Biochemist: The target is a DUF2789 domain-containing protein from Saccharospirillum, possibly just one domain of it, and the site spans helices and neighboring loops. The binder is an antibody Fv.

Target sequence: MLTLQPDMKTLFEQLGLDSSPEAMEAFFGNHTLDPDEDVSEADFLSFEQRLTLARMRDEDAEWAEVVDTMETLLHKH

Starting Fv: VH: QVQLVQSGAEVKKPGASVKVSCKGSGYTSTNYFMHWVRQAPGQRLEWIGEISAFSGTTYYNQKFKGRVTLTVDISASTAYMELSSLRSEDTAVYYCAREDIYTPDGEPRFVWGQGTLVTVSS VL: DVVMTQSPLSLPVTPGEPASISCRSSQSNLNKRRLIQLNWYLQKPGQSPQLLIYGVSNRYSGVPDRFSGSGSGTDFTLKISRVEAEDVGVYYCMQYSLSTSTFGQGTKVEIK

This is the structural model for those sequences.
């Protein structure tokens, strides 16, 4: 049974992304958002991935914190 | 490989409630939304709402809010839609539809149940 | 509330000829932050709906290339380049977003 722990590794798994530490580091190293953009504007994600992130952020406070962290990491370029 | 099997047809009187089940076969995950859609005889498809299997969060079509409750029993791989205060206009085929979140290529994947006829008559 | 308007509502076709179905939405999909997208479904007689086109123009796996979708903003079109007998049924556009999904009225395609 899939565990619903609100952490970055599980978020990557929910999006169908490689969730190894090396892959996550590469993802944040290879992708960026302008500081005024949010994940719904991330052209390197599919529409379904972006919708999933928006639903998680809107629906669940603990998941919203994980999504906010992902967005922050994408802005730090 | 995932199939959705819905509970059988129901005949109800006005004012009653109905609870339709939607059981997934195969293996279980929580990485999906379950949608509920109905179709009255000769009418268009009408979206009722959705529930996240991973968080339990629900979204309802405002038309049904207050009369519909969506739930998921993770251990039984079964989603439920309960509709209360039934009226004759609620006579319809009710579908569940599973939207998988995990898609390697970003392609949405939907699996529909076979439909459950609910007839509301005196 | 989102309103989805299809035209025509009934479309008798001759096999081998093209067909075109329009869908208009009361909400534009041009703002990426609103996460609004448009799909097309076919409901064949006696069956559950099946996805044909997602994200305006992407054919779902297994859908023949005679089906194509186009449009943006509020106006969308499904085209069948050469209709076959197996294409009969009711075609629905559906707009979905973060908190709601809405179907059009449906377009019944039948062989004349």
């Amino acid at each position: 049974m899939l565990t619903l722990q609100p952490d970055m590794k599980t978020l990557f798994e929910q999006l169908g992304l490689d969730s190894s530490p090396e892959a996550m580091e590469a993802f944040f190293g290879n992708h960026t958002l302008d500081p005024d953009e949010d994940v719904s504007e991330a052209d390197f994600l599919s529409f379904e991935q972006r919708l999933t992130l928006a639903r998680m952020r809107d629906e669940d406070a603990e998941w919203a914190e994980v999504v906010d962290t992902m967005e922050t990491l994408l802005h730090k370029h | 490989q995932v199939q959705l099997v819905q509970s059988g047809a129901e005949v109800k009187k006005p004012g009653a409630s109905v609870k339709v089940s939607c059981k997934g076969s195969g293996y279980t995950s929580t990485n999906y939304f379950m949608h509920w859609v109905r179709q009255a005889p000769g009418q268009r498809l009408e979206w009722i709402g959705e529930i996240s299997a991973f968080s339990g969060t629900t979204y309802y079509n405002q038309k049904f809010k207050g009369r519909v409750t969506l739930t998921v029993d993770i251990s039984a791989s079964t989603a439920y839609m309960e509709l209360s205060s039934l009226r004759s206009e609620d006579t319809a085929v009710y579908y569940c539809a599973r939207e998988d979140i995990y898609t390697p290529d970003g392609e949405p994947r939907f699996v529909w149940g076979q439909g459950t006829l609910v007839t509301v008559s005196s | 509330d989102v309103v989805m308007t299809q035209s025509p509502l009934s479309l008798p076709v001759t096999p081998g000829e093209p067909a075109s179905i329009s869908c208009r939405s009361s909400q534009s999909n041009l703002n990426k932050r609103r996460l609004i997208q448009l799909n097309w479904y076919l409901q064949k007689p006696g069956q559950s709906p099946q996805l044909l086109i997602y994200g305006v123009s992407n054919r779902y796996s297994g859908v023949p290339d005679r089906f194509s979708g186009s449009g943006s903003g509020t106006d969308f079109t499904l085209k069948i380049s050469r209709v076959e007998a197996e294409d009969v049924g009711v075609y629905y556009c559906m707009q979905y977003s973060l908190s709601t999904s809405t179907f059009g009225q449906g377009t019944k395609v039948e062989i004349k």

Structural biologist: All structures and binding changes here are computed, with none confirmed by measurement. Numbering runs sequentially along each chain. Binder residues are marked VH or VL, and unmarked residues are the target's.

Biochemist: What does VH T103Y do in CDR-H3?

Structural biologist: It ranks about level with the start and is not kept. VH Thr103 has no stable contact, and the tyrosine cannot be placed reliably, so the structure offers no explanation.

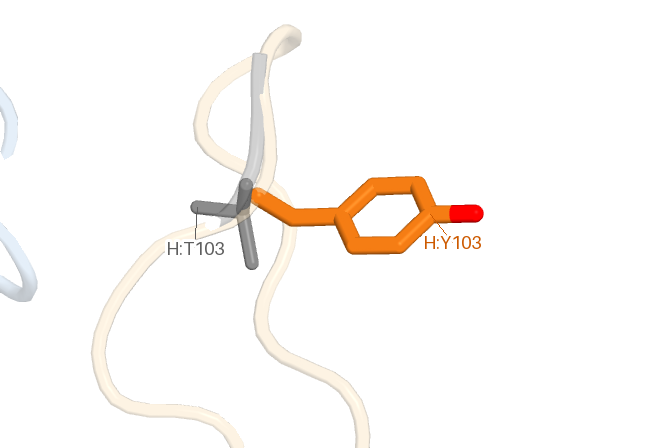
VH T103Y, with the old side chain gray and the new orange; target residues, blue in other close-ups, are too distant to appear. Dashes in these pictures mark polar contacts in a single prediction; the text goes by what most predictions agree on, which may be fewer bonds.

Biochemist: And VL S97M, in CDR-L3?

Structural biologist: The calculation disfavors it. VL Ser97 only grazes Leu51 and Arg55, and the methionine's position is uncertain, leaving the cause open.

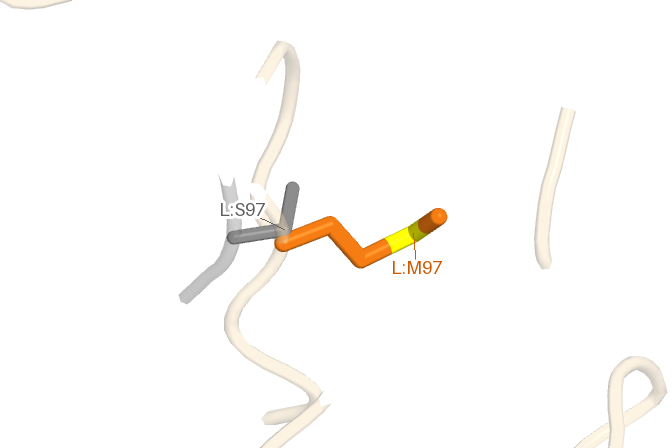
VL S97M, with no target residue near enough to draw.

Biochemist: What about VH F54L + VL R33N + VL Q37R?

Structural biologist: That variant ranks lower. Originally, VH Phe54 rests against Leu4 and Met56, VL Arg33 forms salt bridges with Asp38 and Glu41, and VL Gln37 touches Phe47. No dependable pose emerges, but removing a positive charge beside two carboxylates may contribute.

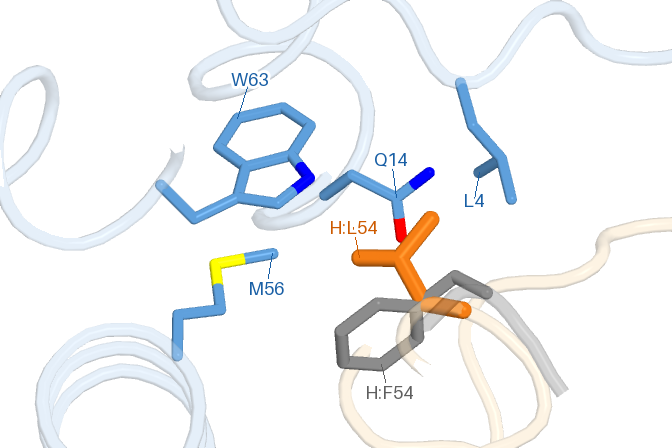
VH F54L, overlaid on the earlier pose, with Leu4, Gln14, Met56 and Trp63.

Biochemist: How does VH F54Y+S55R fare in CDR-H2?

Structural biologist: It underperforms in silico. It adds a hydroxyl to a ring with hydrophobic neighbors and replaces VH Ser55, which brushes Glu59. With the new arrangement uncertain, neither substitution can be singled out.

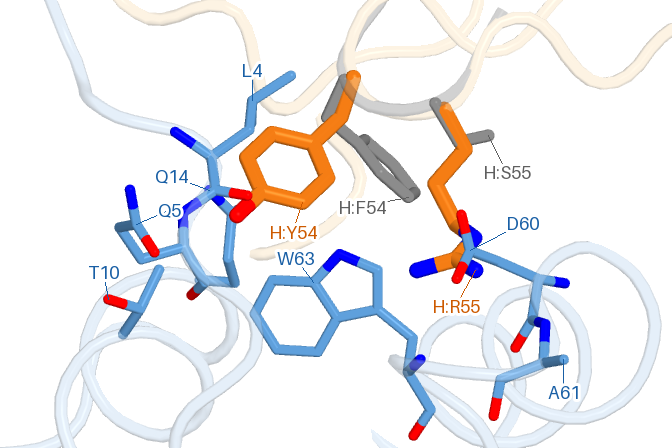
VH F54Y+S55R, overlaid on the earlier pose, with Leu4, Gln14, Asp60 and Trp63.

Biochemist: And VL S97A?

Structural biologist: It is expected to reduce affinity. The alanine has no reliable placement. Since both larger and smaller replacements lose, the serine hydroxyl may matter, though its faint contacts don't show how.

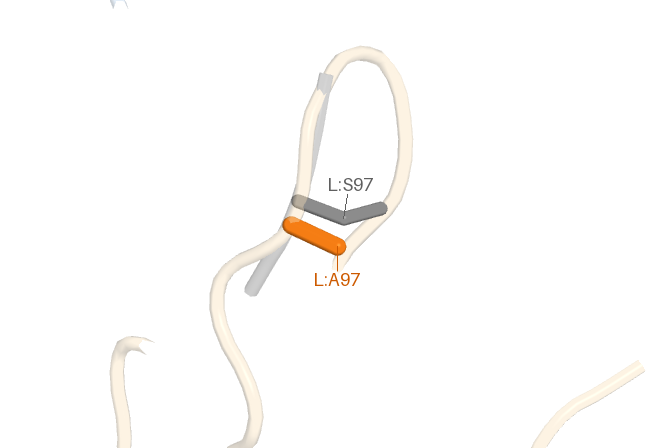
VL S97A, overlaid on the earlier pose, with no target residue in range.

Biochemist: What about VH S55Y + VL Q37M?

Structural biologist: The pair is predicted to be damaging. Polar side chains near Glu59 and Phe47 become more hydrophobic, but without a trustworthy pose the reason is unclear.

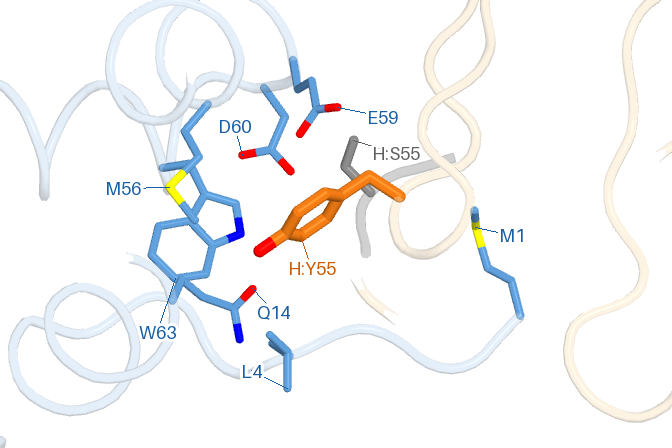
VH S55Y, with surrounding residues including Met56, Glu59 and Trp63.

Biochemist: What does VH F33T do in CDR-H1?

Structural biologist: It ranks higher and becomes the best design so far. VH Phe33 simply lies against Arg55, whereas threonine also hydrogen-bonds to it, plausibly an advantage in this pose. Elsewhere, VH Ser55 settles against Glu59, and VL Lys32 against Glu41.

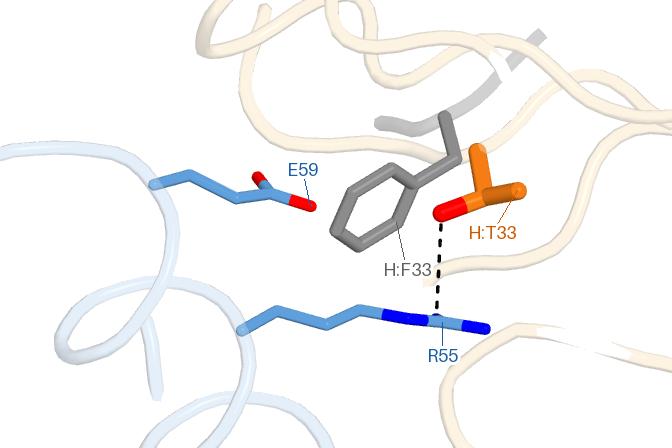
VH F33T, with Arg55 and Glu59.

Biochemist: On that background, what about VH F54V?

Structural biologist: The calculation strongly disfavors it. VH Phe54 now sits against Met56 and Trp63. Valine cannot be positioned with confidence, but is probably too short to replace the ring.

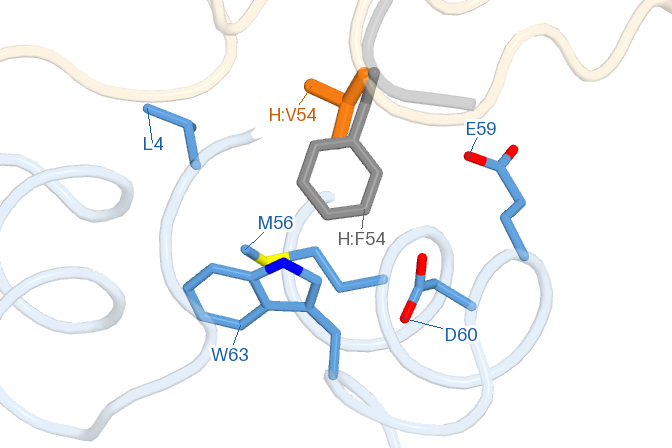
VH F54V, overlaid on the earlier pose, with Leu4, Met56 and Trp63.

Biochemist: And VH E99S + VH T103Y + VL S99Y?

Structural biologist: This variant ranks far higher, and all three substitutions carry forward. VH Glu99 had a salt bridge with Arg55; the serine instead hydrogen-bonds to Glu48. VH Tyr103 meets Ser46 and Glu48, where threonine touched Gly16. VL Tyr99 hydrogen-bonds to Asp58 and Glu59, where serine had no lasting partner.

The pose also shifts: VH Thr33 loses its hydrogen bond to Arg55, VH Phe54 trades Met56 for Glu13, and VH Asn31 bonds to the Glu13 backbone. Removing a carboxylate and offering hydroxyls probably suits this acidic surface, though no single substitution can take the credit.

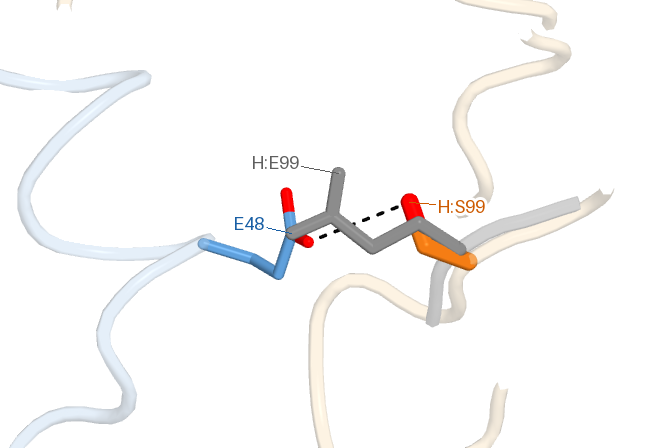
VH E99S beside Glu48, with the old binder overlaid on the new pose.

Biochemist: How does VH F110W fare in CDR-H3?

Structural biologist: It underperforms in silico. Neither ring steadily touches the target, so the effect seems indirect. VH Ile101 loses its backbone hydrogen bond to Ser46, and VH Phe54 moves from Glu13 back to Met56 and Trp63.

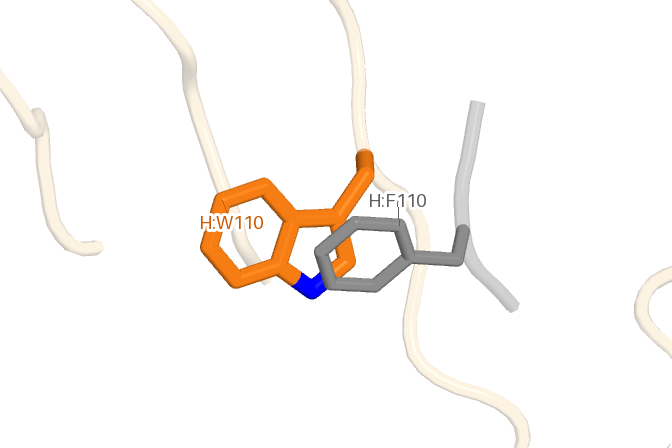
VH F110W, with no target residue close enough to show.

Biochemist: What about the reversal, VH T33F?

Structural biologist: It is predicted to be advantageous and is kept. Threonine now only skims Glu48, while phenylalanine packs against it. The preference has probably flipped because threonine's hydrogen bond to Arg55 disappears in the shifted pose. VH Tyr103 also gains a hydrogen bond to Glu48, although VL Arg33 loses its bonds to Asp38 and the Asp36 backbone.

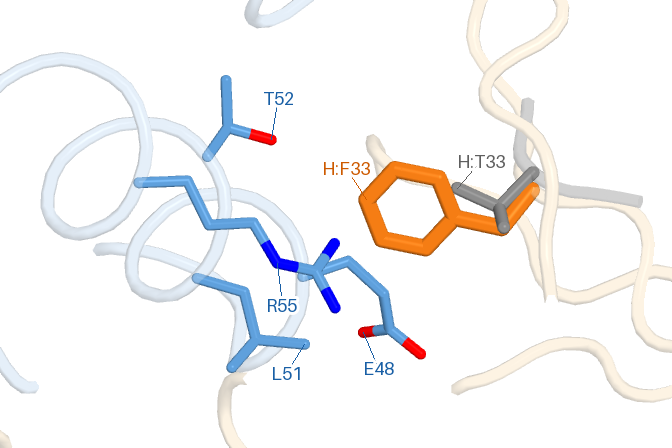
VH T33F, with Glu48, Leu51, Thr52 and Arg55.

Biochemist: And VL Q37E, in CDR-L1?

Structural biologist: It is predicted to be tolerated, ranking about the same, and is not kept. Glutamine and glutamate both lean on Phe47, perhaps because their shapes are alike. VL Arg33 recovers its lost bonds without evident benefit.

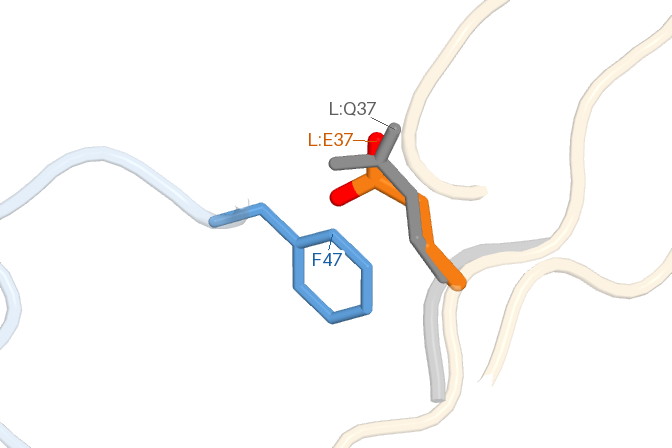
VL Q37E, with Phe47.

Biochemist: What does VH S52D+G56F do in CDR-H2?

Structural biologist: The pair is expected to enhance affinity and joins the best design so far. Neither original residue has a steady partner. Now VH Asp52 hydrogen-bonds to Gln14 and VH Phe56 covers Leu2, while VL Arg33 regains its bonds to Asp36 and Asp38. A carboxylate suits an amide partner and a ring suits leucine, so either substitution could be responsible.

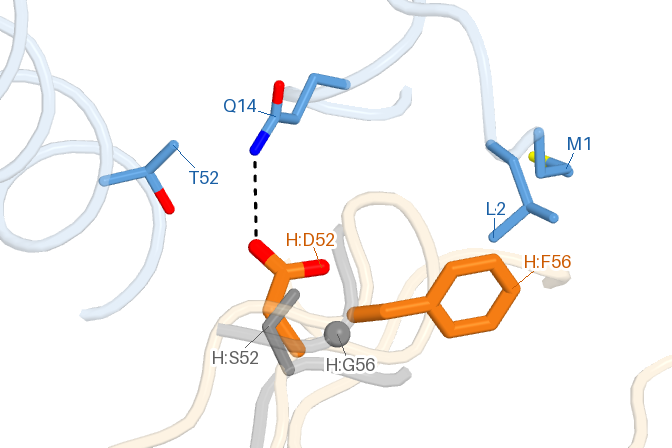
VH S52D+G56F, with Met1, Leu2, Gln14 and Thr52.

Biochemist: And VH Y102L, in CDR-H3?

Structural biologist: The ranking hardly moves, so tyrosine stays. Leucine keeps the Gly16 contact but loses Leu17. VH Phe56 leaves Leu2, while new hydrogen bonds form to the Met1 and Phe47 backbones, possibly compensating.

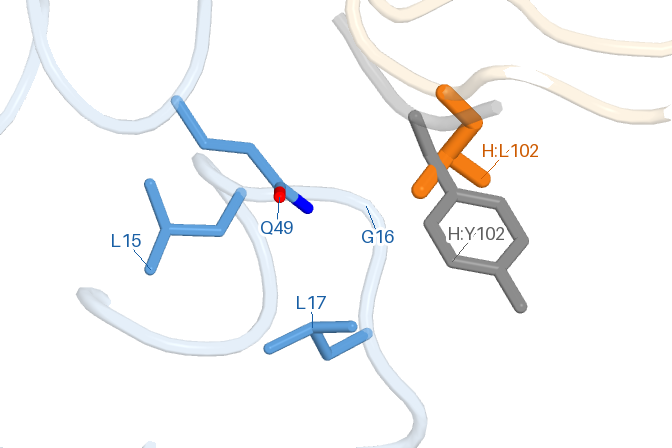
VH Y102L, with Leu15, Gly16, Leu17 and Gln49.

Biochemist: What about VH F54L+I101E?

Structural biologist: It ranks far lower. VH Phe54 touches Leu4, Glu13 and Gln14, but leucine retains only Gln14. Glutamate gives up VH Ile101's packing against Leu15 and Gln49 and, despite a hydrogen bond to Thr52, puts negative charge against Glu48. VH Asp52 also loses its bond to Gln14. Lost packing and repulsion may both contribute.

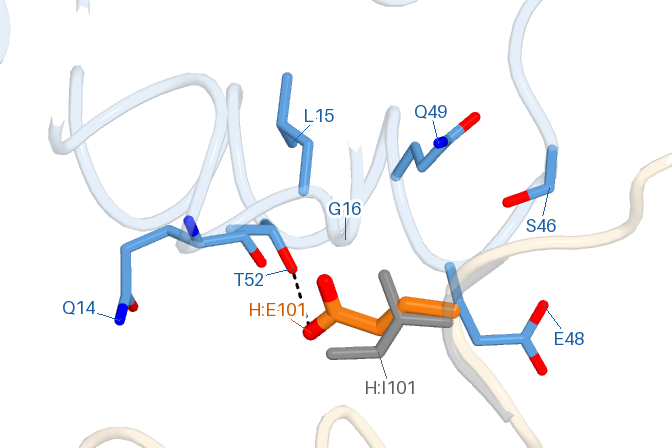
VH I101E, with neighbors including Leu15, Glu48, Gln49 and Thr52.

Biochemist: How does VH Y103S + VL L98A fare?

Structural biologist: It is disfavored by the calculation. Serine loses VH Tyr103's contacts with Ser46 and Glu48. Alanine keeps VL Leu98's backbone hydrogen bond to Arg55, but not its packing against Leu51 and Arg55. Both shorter side chains presumably cover less of the target.

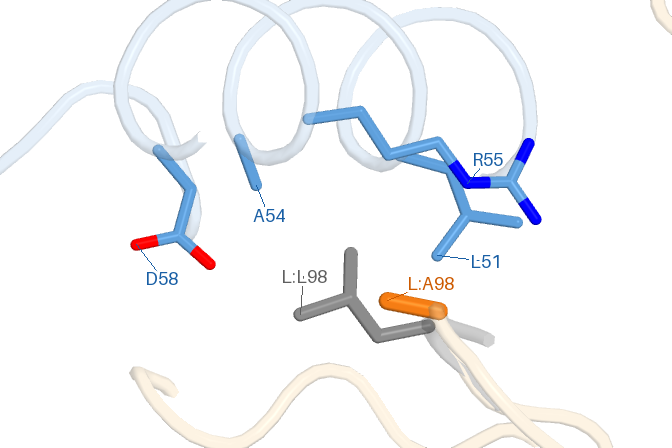
VL L98A, with Leu51, Ala54, Arg55 and Asp58.

Biochemist: And VH F33L + VH D100Y + VL R33Y?

Structural biologist: That combination is expected to reduce affinity. VH Leu33 keeps Glu48 but loses Leu51, and VH Tyr100, like the aspartate, hardly reaches Glu48. VL Tyr33 lies along Ser40, Ala54, Arg57 and Asp58, giving up the arginine's salt bridges to Asp38 and Glu41. The new contacts apparently fail to cover the losses.

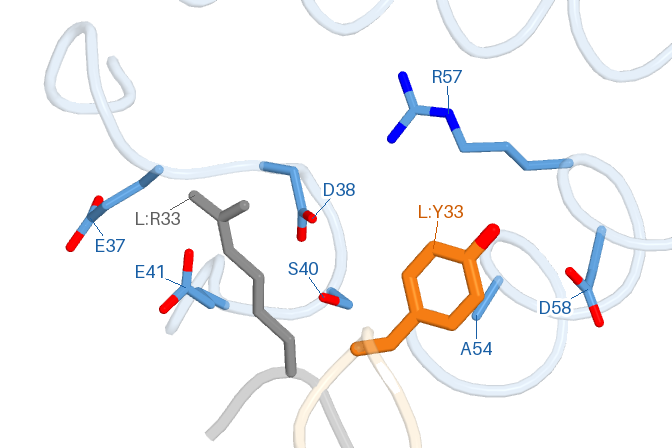
VL R33Y, with neighbors including Asp38, Ser40, Glu41 and Asp58.

Biochemist: Which design is best overall?

Structural biologist: The one carrying VH S52D+G56F+E99S+T103Y and VL S99Y, with VH Phe33 restored. It ranks far above the start, and its interface is predicted with confidence.

Its sequence: VH: QVQLVQSGAEVKKPGASVKVSCKGSGYTSTNYFMHWVRQAPGQRLEWIGEIDAFSFTTYYNQKFKGRVTLTVDISASTAYMELSSLRSEDTAVYYCARSDIYYPDGEPRFVWGQGTLVTVSS VL: DVVMTQSPLSLPVTPGEPASISCRSSQSNLNKRRLIQLNWYLQKPGQSPQLLIYGVSNRYSGVPDRFSGSGSGTDFTLKISRVEAEDVGVYYCMQYSLYTSTFGQGTKVEIK

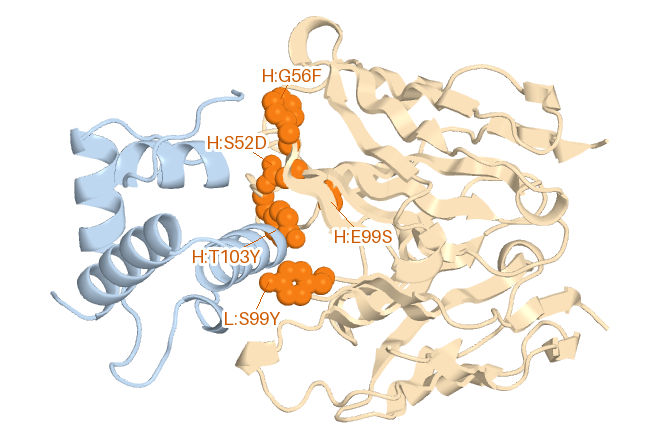
The whole final complex, with the target pale blue, the binder pale orange and side chains that differ from the start as orange spheres.

Biochemist: What does this target want from a binder?

Structural biologist: The predictions favor neutral hydrogen-bond donors facing its acids: VH Ser99, VH Tyr103 and VL Tyr96 around Glu48, VL Tyr99 at Asp58 and Glu59, and VH Tyr59 at Glu59. Charges fit where they have partners, as VL Arg33 has in Asp38 and Glu41, VH Glu50 in Arg55, and VH Asp52 in Gln14.

They also favor substantial hydrophobic side chains: VH Phe33, VL Leu35 and VL Leu98 around Leu51, VH Ile101 at Leu15, and VH Phe54 and VH Phe56 near Leu4 and Leu2. Several of these preferences rest on grouped substitutions or contacts alone, and the choice at VH position 33 appears to depend on the pose.

They argue against shrinking VH Phe54, replacing VL Ser97, enlarging VH Phe110 and, more tentatively, pressing a carboxylate against Glu48.